The target is a bacterial S-formylglutathione hydrolase: MSQLQLNSQHRCFGGSVSYYQHDSQVCNAPMRFSVFLPPQAKTSAVPVLYFLSGLTCTEENFTVKSGVQGKAAELGIAIIAPDTSPRHTGIPDEDKEYDLGSGAGFYVNATQSPWQQHYQMYSYVVEELPQLVESEFPIIPGKRGIFGHSMGGHGALICALRNPNFYLSVSAFAPIAALKQCAWGKKALTHYLGDNQQLWDDYDATELIKRKTWLDKPILIDQGTEDNFLAQQQLLPEELAKACEQIGQPLNLRYQEGYDHSYFFISSFIADHLQHHKQFLI

The starting design is a 90-residue minibinder: MTLREEFLSALMYLQLKEANGDLDDPSEPYRPSSSSSSGGLGERIEAWVSRVFRSKTRRDRLERIRRAQEIMEIEDDEEFERAVRELVSR

The binder's first helix lies across a site made mostly of loops and helices. Binder M12 and L16 rest on target W184 and F229, with L16 also reaching target L55 and Y98. Further along, binder A19 meets target H261, S262 and Y263, while binder N20 and D22 form hydrogen bonds around target T56 and N61. The binder loop that follows passes target K96. All structures and binding outcomes here come from computational prediction, not measurement.

The first design combines L8H and L16G in the first helix. L8 only grazes target Q232, while L16 sits among target L55, Y98, W184 and F229. Binding-wise, the variant is predicted to be severely impaired relative to the start. The binder shifts pose, with H8 brushing target E97 and the G16 backbone hydrogen-bonding to target T56. Glycine removes the hydrophobic side chain and tends to destabilize helices, making it the likelier culprit.

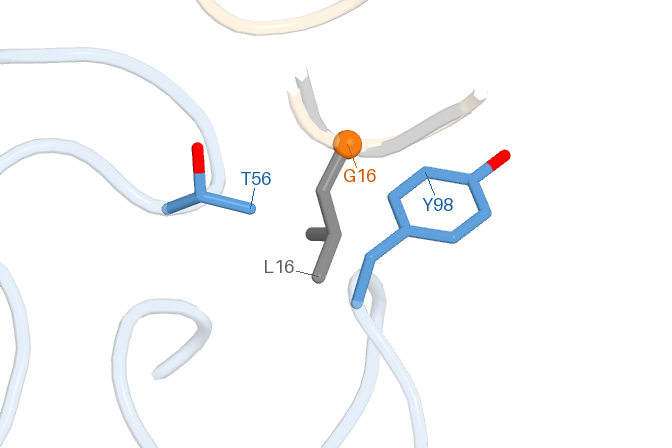
L16G near target T56 and Y98, with the old binder laid onto the new pose, the old side chain in gray, the new residue in orange and target residues in blue. Each close-up shows one of several predicted models, with close polar atoms joined by dashes; only those that persist from model to model count as bonds in the text.

L8Y and E28S replace residues that lightly touch target Q232 and R87, respectively. The predicted effect is that binding gets weaker. Y8 packs against target Q232 and hydrogen-bonds to it, but S28 has no steady partner and the binder's N20 backbone loses its bond to target N61. The added contact may come at the cost of fit further along the helix.

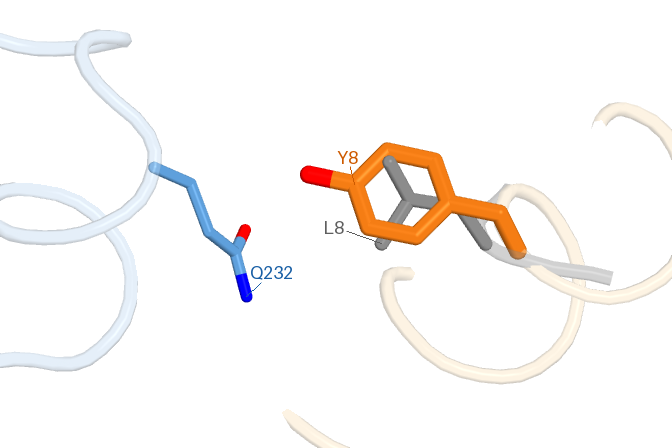
L8Y beside target Q232.

S9D changes a first-helix serine that grazes target Y98, and M72L a third-helix residue with no steady target contact. The prediction is weakened binding relative to the start. Neither position changes its contacts, so they do not explain the loss.

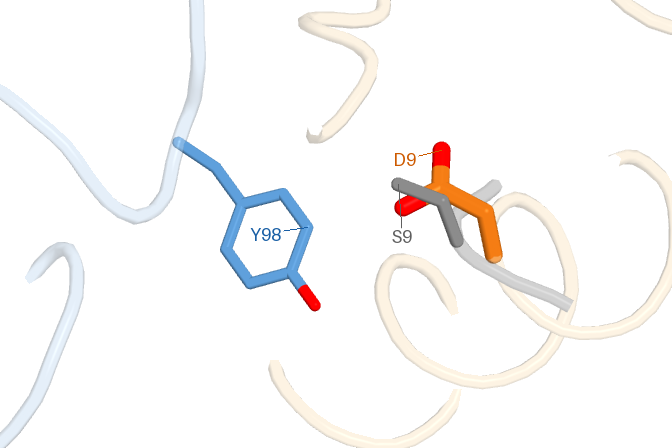
S9D beside target Y98.

Next come M12Q and P32L. M12 lies against target W184, F229, Q232 and Q234, and loop residue P32 skims target K96. Predicted binding is essentially unchanged, and the start remains the best design so far. Q12 still packs against target F229 and Q232 and adds hydrogen bonds to Y98 and Q232, while L32 stays peripheral. The new polar contacts may roughly repay the lost packing.

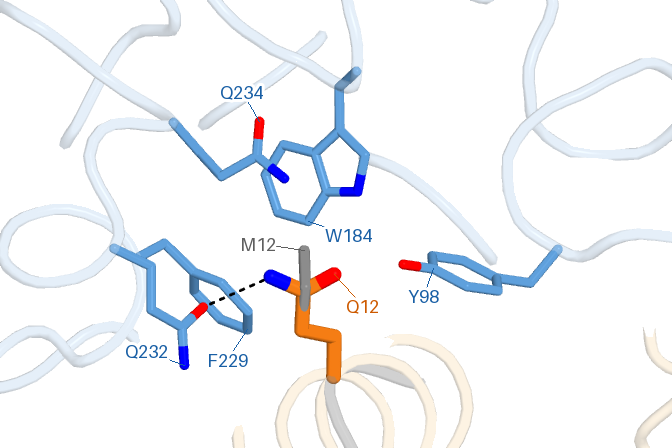
M12Q among target Y98, W184, F229, Q232 and Q234.

Y13F alters a helix residue lying against target T56 and Y98, and D22I a loop residue hydrogen-bonded to target N61. Binding is expected to get much weaker. F13 keeps only the Y98 contact, I22 has no lasting partner, and binder R31 leaves target K96. Both mutations strip polar groups from the interface, and either could account for the drop.

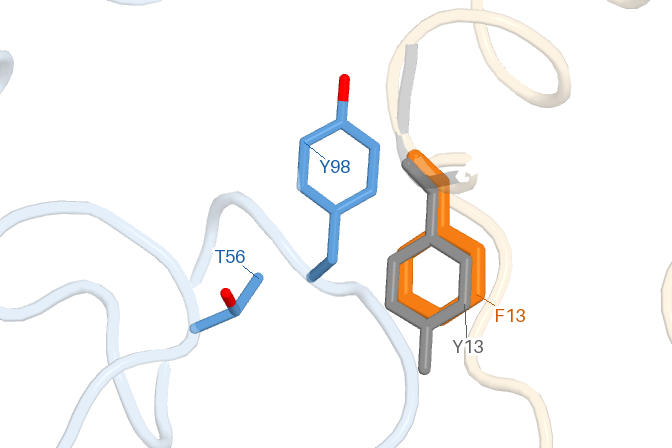
Y13F beside target T56 and Y98.

L16W and K17R change the leucine in the target's hydrophobic cluster and its helix neighbor, which just reaches target T56. The computed call is greatly weakened binding. W16 packs against target L55, T56 and F229 and bonds to the L55 backbone, but loses Y98 and W184; R17 makes no steady contact. Binder A19 loses target S262 and Y263, and binder N20 gives up target C57 while gaining a backbone bond to target K65. Tryptophan is probably too bulky here and displaces the next helical turn.

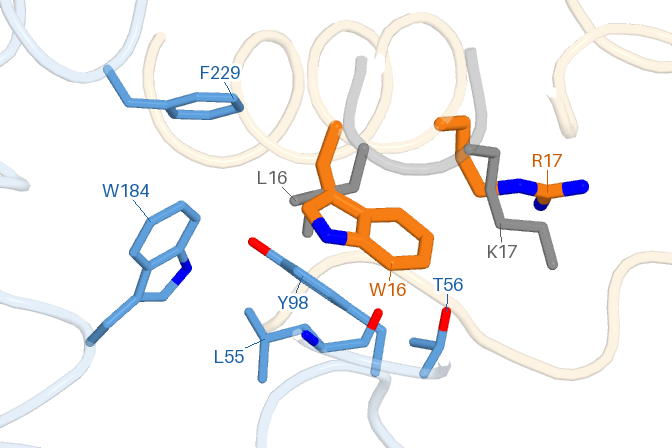
L16W and K17R with target L55, T56, Y98, W184 and F229.

S9A and M12S return to the serine near target Y98 and the methionine on target W184, F229, Q232 and Q234. In binding terms, this variant is modelled as impaired. A9 still only grazes Y98, and S12 hydrogen-bonds to Q232 without any of the methionine's packing. Since glutamine is tolerated at position 12, the likely problem is serine's short reach more than its polarity.

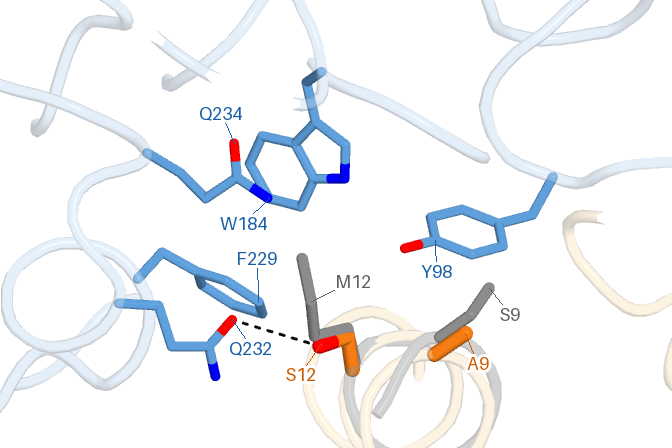
M12S and S9A with target Y98, W184, F229, Q232 and Q234.

N20T is paired with R31K. N20 hydrogen-bonds to target T56 and the L55 backbone, touches C57, and bonds through its own backbone to N61; R31 rests on target K96. The predicted result is weaker binding. T20 keeps C57, but its only hydrogen bond runs from its backbone to target K65. K31 lies along target D95 through Y98 and bonds backbone to backbone with Y98, yet approaches the positive target R87. Loss of the asparagine's amide bonds, charge repulsion, or both may outweigh the added loop contact.

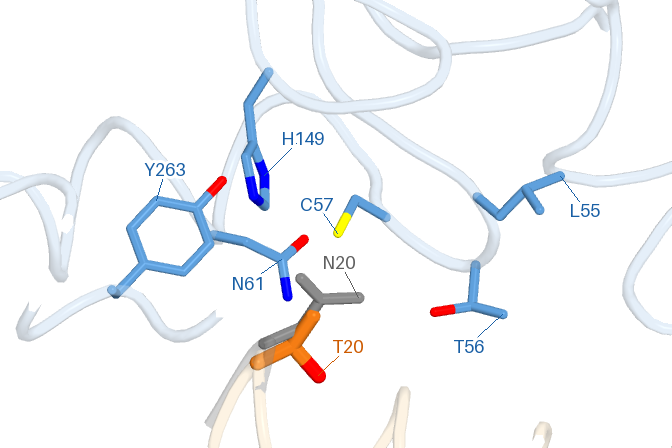
N20T with target L55, T56, C57, N61, H149 and Y263.

A19H and D22T change the alanine against target H261 and S262 and the aspartate bonded to target N61. The prediction puts binding far below that of the start. H19 retains the alanine's contacts, including a backbone bond to target Y263, but T22 hardly reaches N61 and binder Q15 comes off target F229. The missing N61 bond is a plausible cause, as with D22I, though the larger histidine may also nudge the helix.

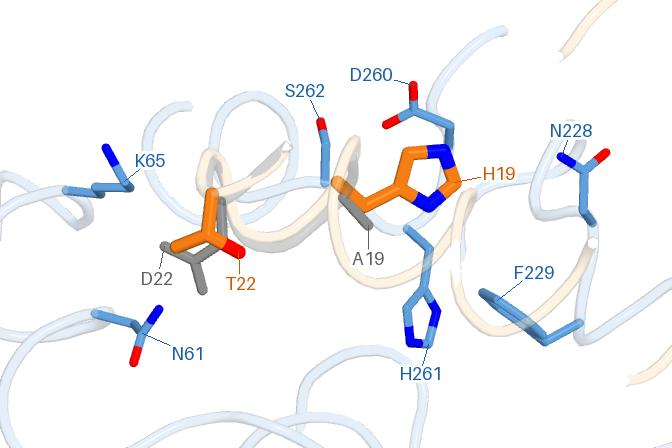
A19H and D22T with target N61, K65, F229, H261 and S262.

S9Y in the helix and S33P in the loop replace serines that skim target Y98 and E97, respectively. Binding-wise, the variant is predicted to be improved, and both mutations are carried forward. Y9 packs against target Y98 and D99, hydrogen-bonding to D99 and, through its backbone, to Y98. P33 remains marginal, but neighboring S34 now bonds to target E97 through side chain and backbone, while binder M12 loses target W184. Tyrosine probably fills space that smaller residues cannot, and proline may steady the loop; their shares cannot be separated.

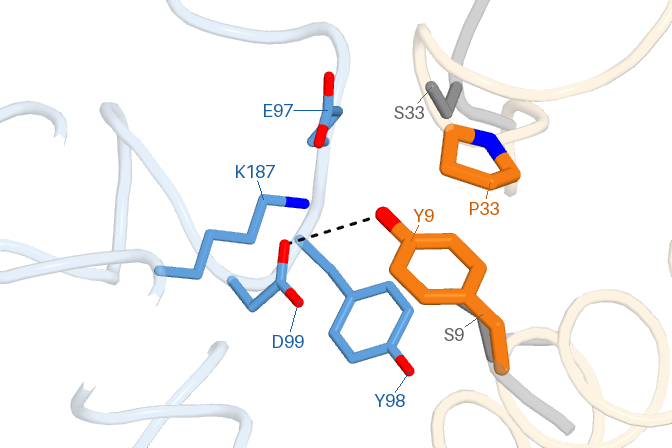
S9Y and S33P with target E97, Y98, D99 and K187.

On this new background, R31Y and S34W replace the loop residues that rest on target K96 and bond to target E97. The expected effect is that binding gets much weaker. Y31 scarcely meets K96 and W34 finds no steady partner. The backbone bonds from binder Y9 to target Y98 and binder N20 to target N61 also go, despite added packing on target W184 and T56. Large aromatics seem a poor fit for this loop and the charged surface it faces.

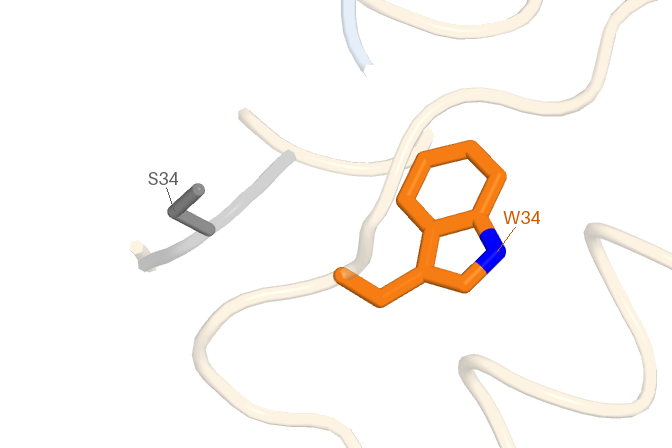
S34W, with the old binder laid onto the new pose and no target residue close enough to draw.

M12Q is now combined with R54A. Here M12 lies against target F229 and Q232, and R54, in the binder's second helix, has no steady target contact. The computed call is improved binding relative to the best design so far, and both mutations are kept. Q12 preserves that packing and adds hydrogen bonds to target Y98 and Q232. With methionine already off target W184, glutamine may now give up less than it does on the starting background. A54 makes no contact, though an indirect contribution is possible.

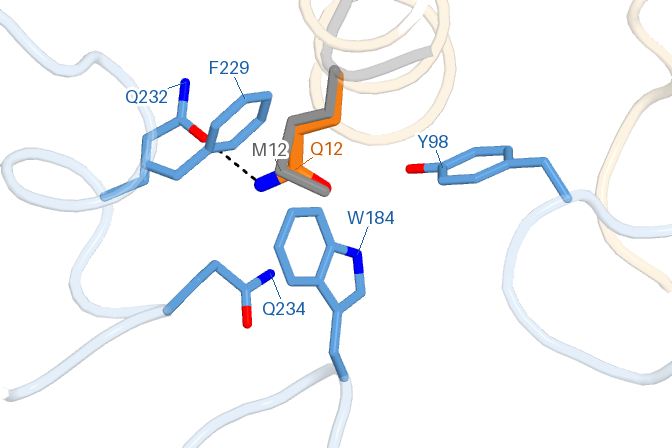
M12Q with target Y98, W184, F229, Q232 and Q234.

M1R changes the binder's first residue, which has no steady partner, and S34A the serine bonded to target E97. Predicted binding is impaired. R1 sits near the like-charged target K187, and A34 only brushes target K96 and E97. Binder Y9 recovers contacts with target D99 that the best design so far lacks, but loses its backbone bond to target Y98. Repulsion and lost hydrogen bonds could both contribute.

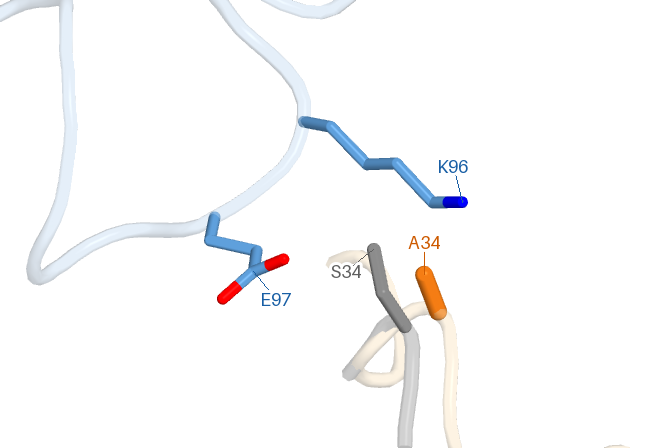
S34A near target K96 and E97.

Q12S and P33T change the glutamine engaging target Y98, F229 and Q232 and the proline at the edge of target E97. Binding is expected to become far weaker. S12 keeps only a hydrogen bond to Q232, and T33 grazes target K96 and E97. Binder Y13 picks up target T56, but binder Y9 loses its backbone bond to Y98, R31 its packing on K96, and S34 its side-chain bond to E97. Serine again looks too short, and removing proline may loosen the loop.

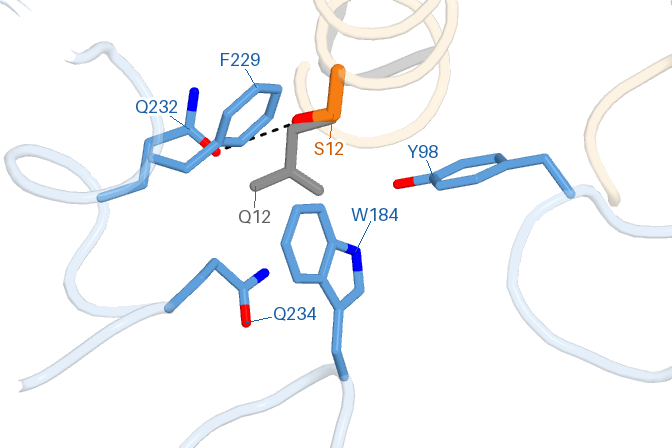
Q12S among target Y98, W184, F229, Q232 and Q234.

Another design joins S34A, at the serine bonded to target E97, with S37K, at a loop position without steady contact. The prediction is about level with the best design so far, so neither mutation is kept. A34 only skims E97, and K37 stays free. The E97 bonds may therefore be dispensable, unless the lysine compensates in a way the contacts do not show.

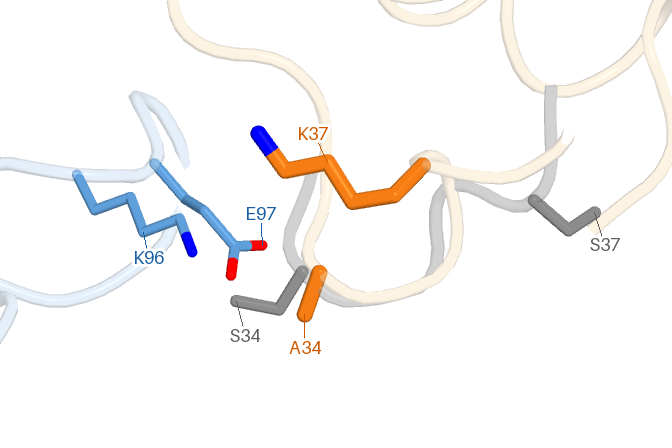
S34A and S37K with target K96 and E97.

Y30F and S34A remove hydroxyls from a loop tyrosine that now has no steady target contact and from the serine bonded to target E97. For binding, the variant is modelled as impaired. Neither new residue holds the target, and binder Y9 swaps the bond from its own backbone to target Y98 for one to the Y98 backbone. Because S34A is tolerated alongside S37K, Y30F or the combination may be responsible.

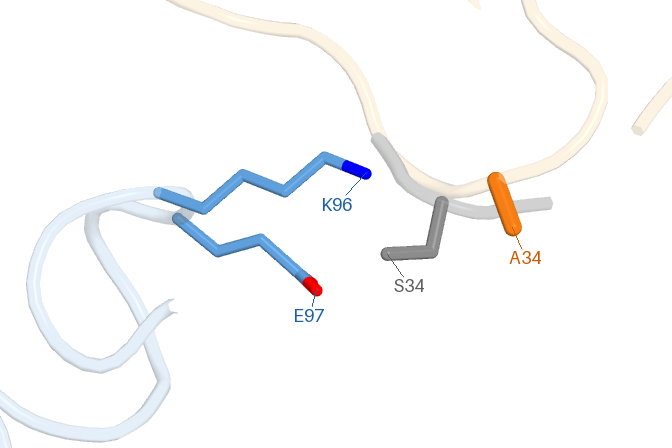
S34A shown with target K96 and E97.

The best design overall carries S9Y, M12Q, S33P and R54A and is predicted to bind far better than the start, with a confidently modelled interface: MTLREEFLYALQYLQLKEANGDLDDPSEPYRPPSSSSSGGLGERIEAWVSRVFASKTRRDRLERIRRAQEIMEIEDDEEFERAVRELVSR

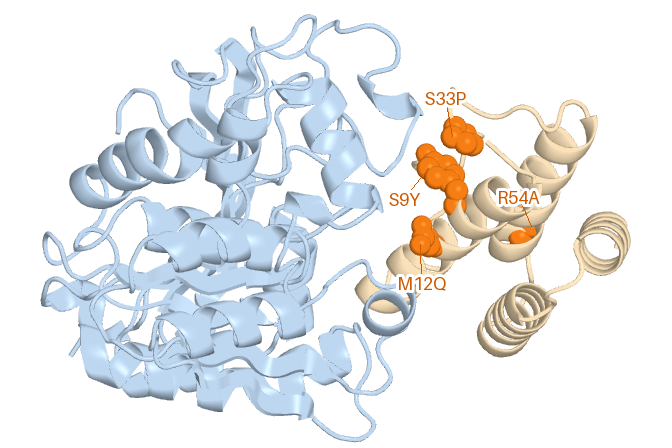
The final complex, with the target in pale blue, the binder in pale orange and the side chains that differ from the start as orange spheres.

Against this target, the predictions favor a helix with a hydrophobic center and polar contacts on either side, though every preference is inferred from paired mutations. Binder position 16 suits a medium hydrophobic side chain, leucine, among target L55, Y98, W184 and F229. Position 9 suits tyrosine against target Y98, next to binder Y13. Position 12 needs enough length to reach target F229, with glutamine also bonding to target Y98 and Q232; binder Q15, never varied, shares that patch. Further along, the predictions favor a small A19 against target H261 and S262, the N20 amide at target L55 and T56, and the D22 carboxylate at target N61. In the binder loop, they favor R31 and P33 near target K96 and E97, with S34 apparently more negotiable. They argue against glycine or tryptophan at 16, serine at 12, replacing N20 or D22, bulky aromatics at 31 and 34 together, and possibly positive charges close to target R87 or K187.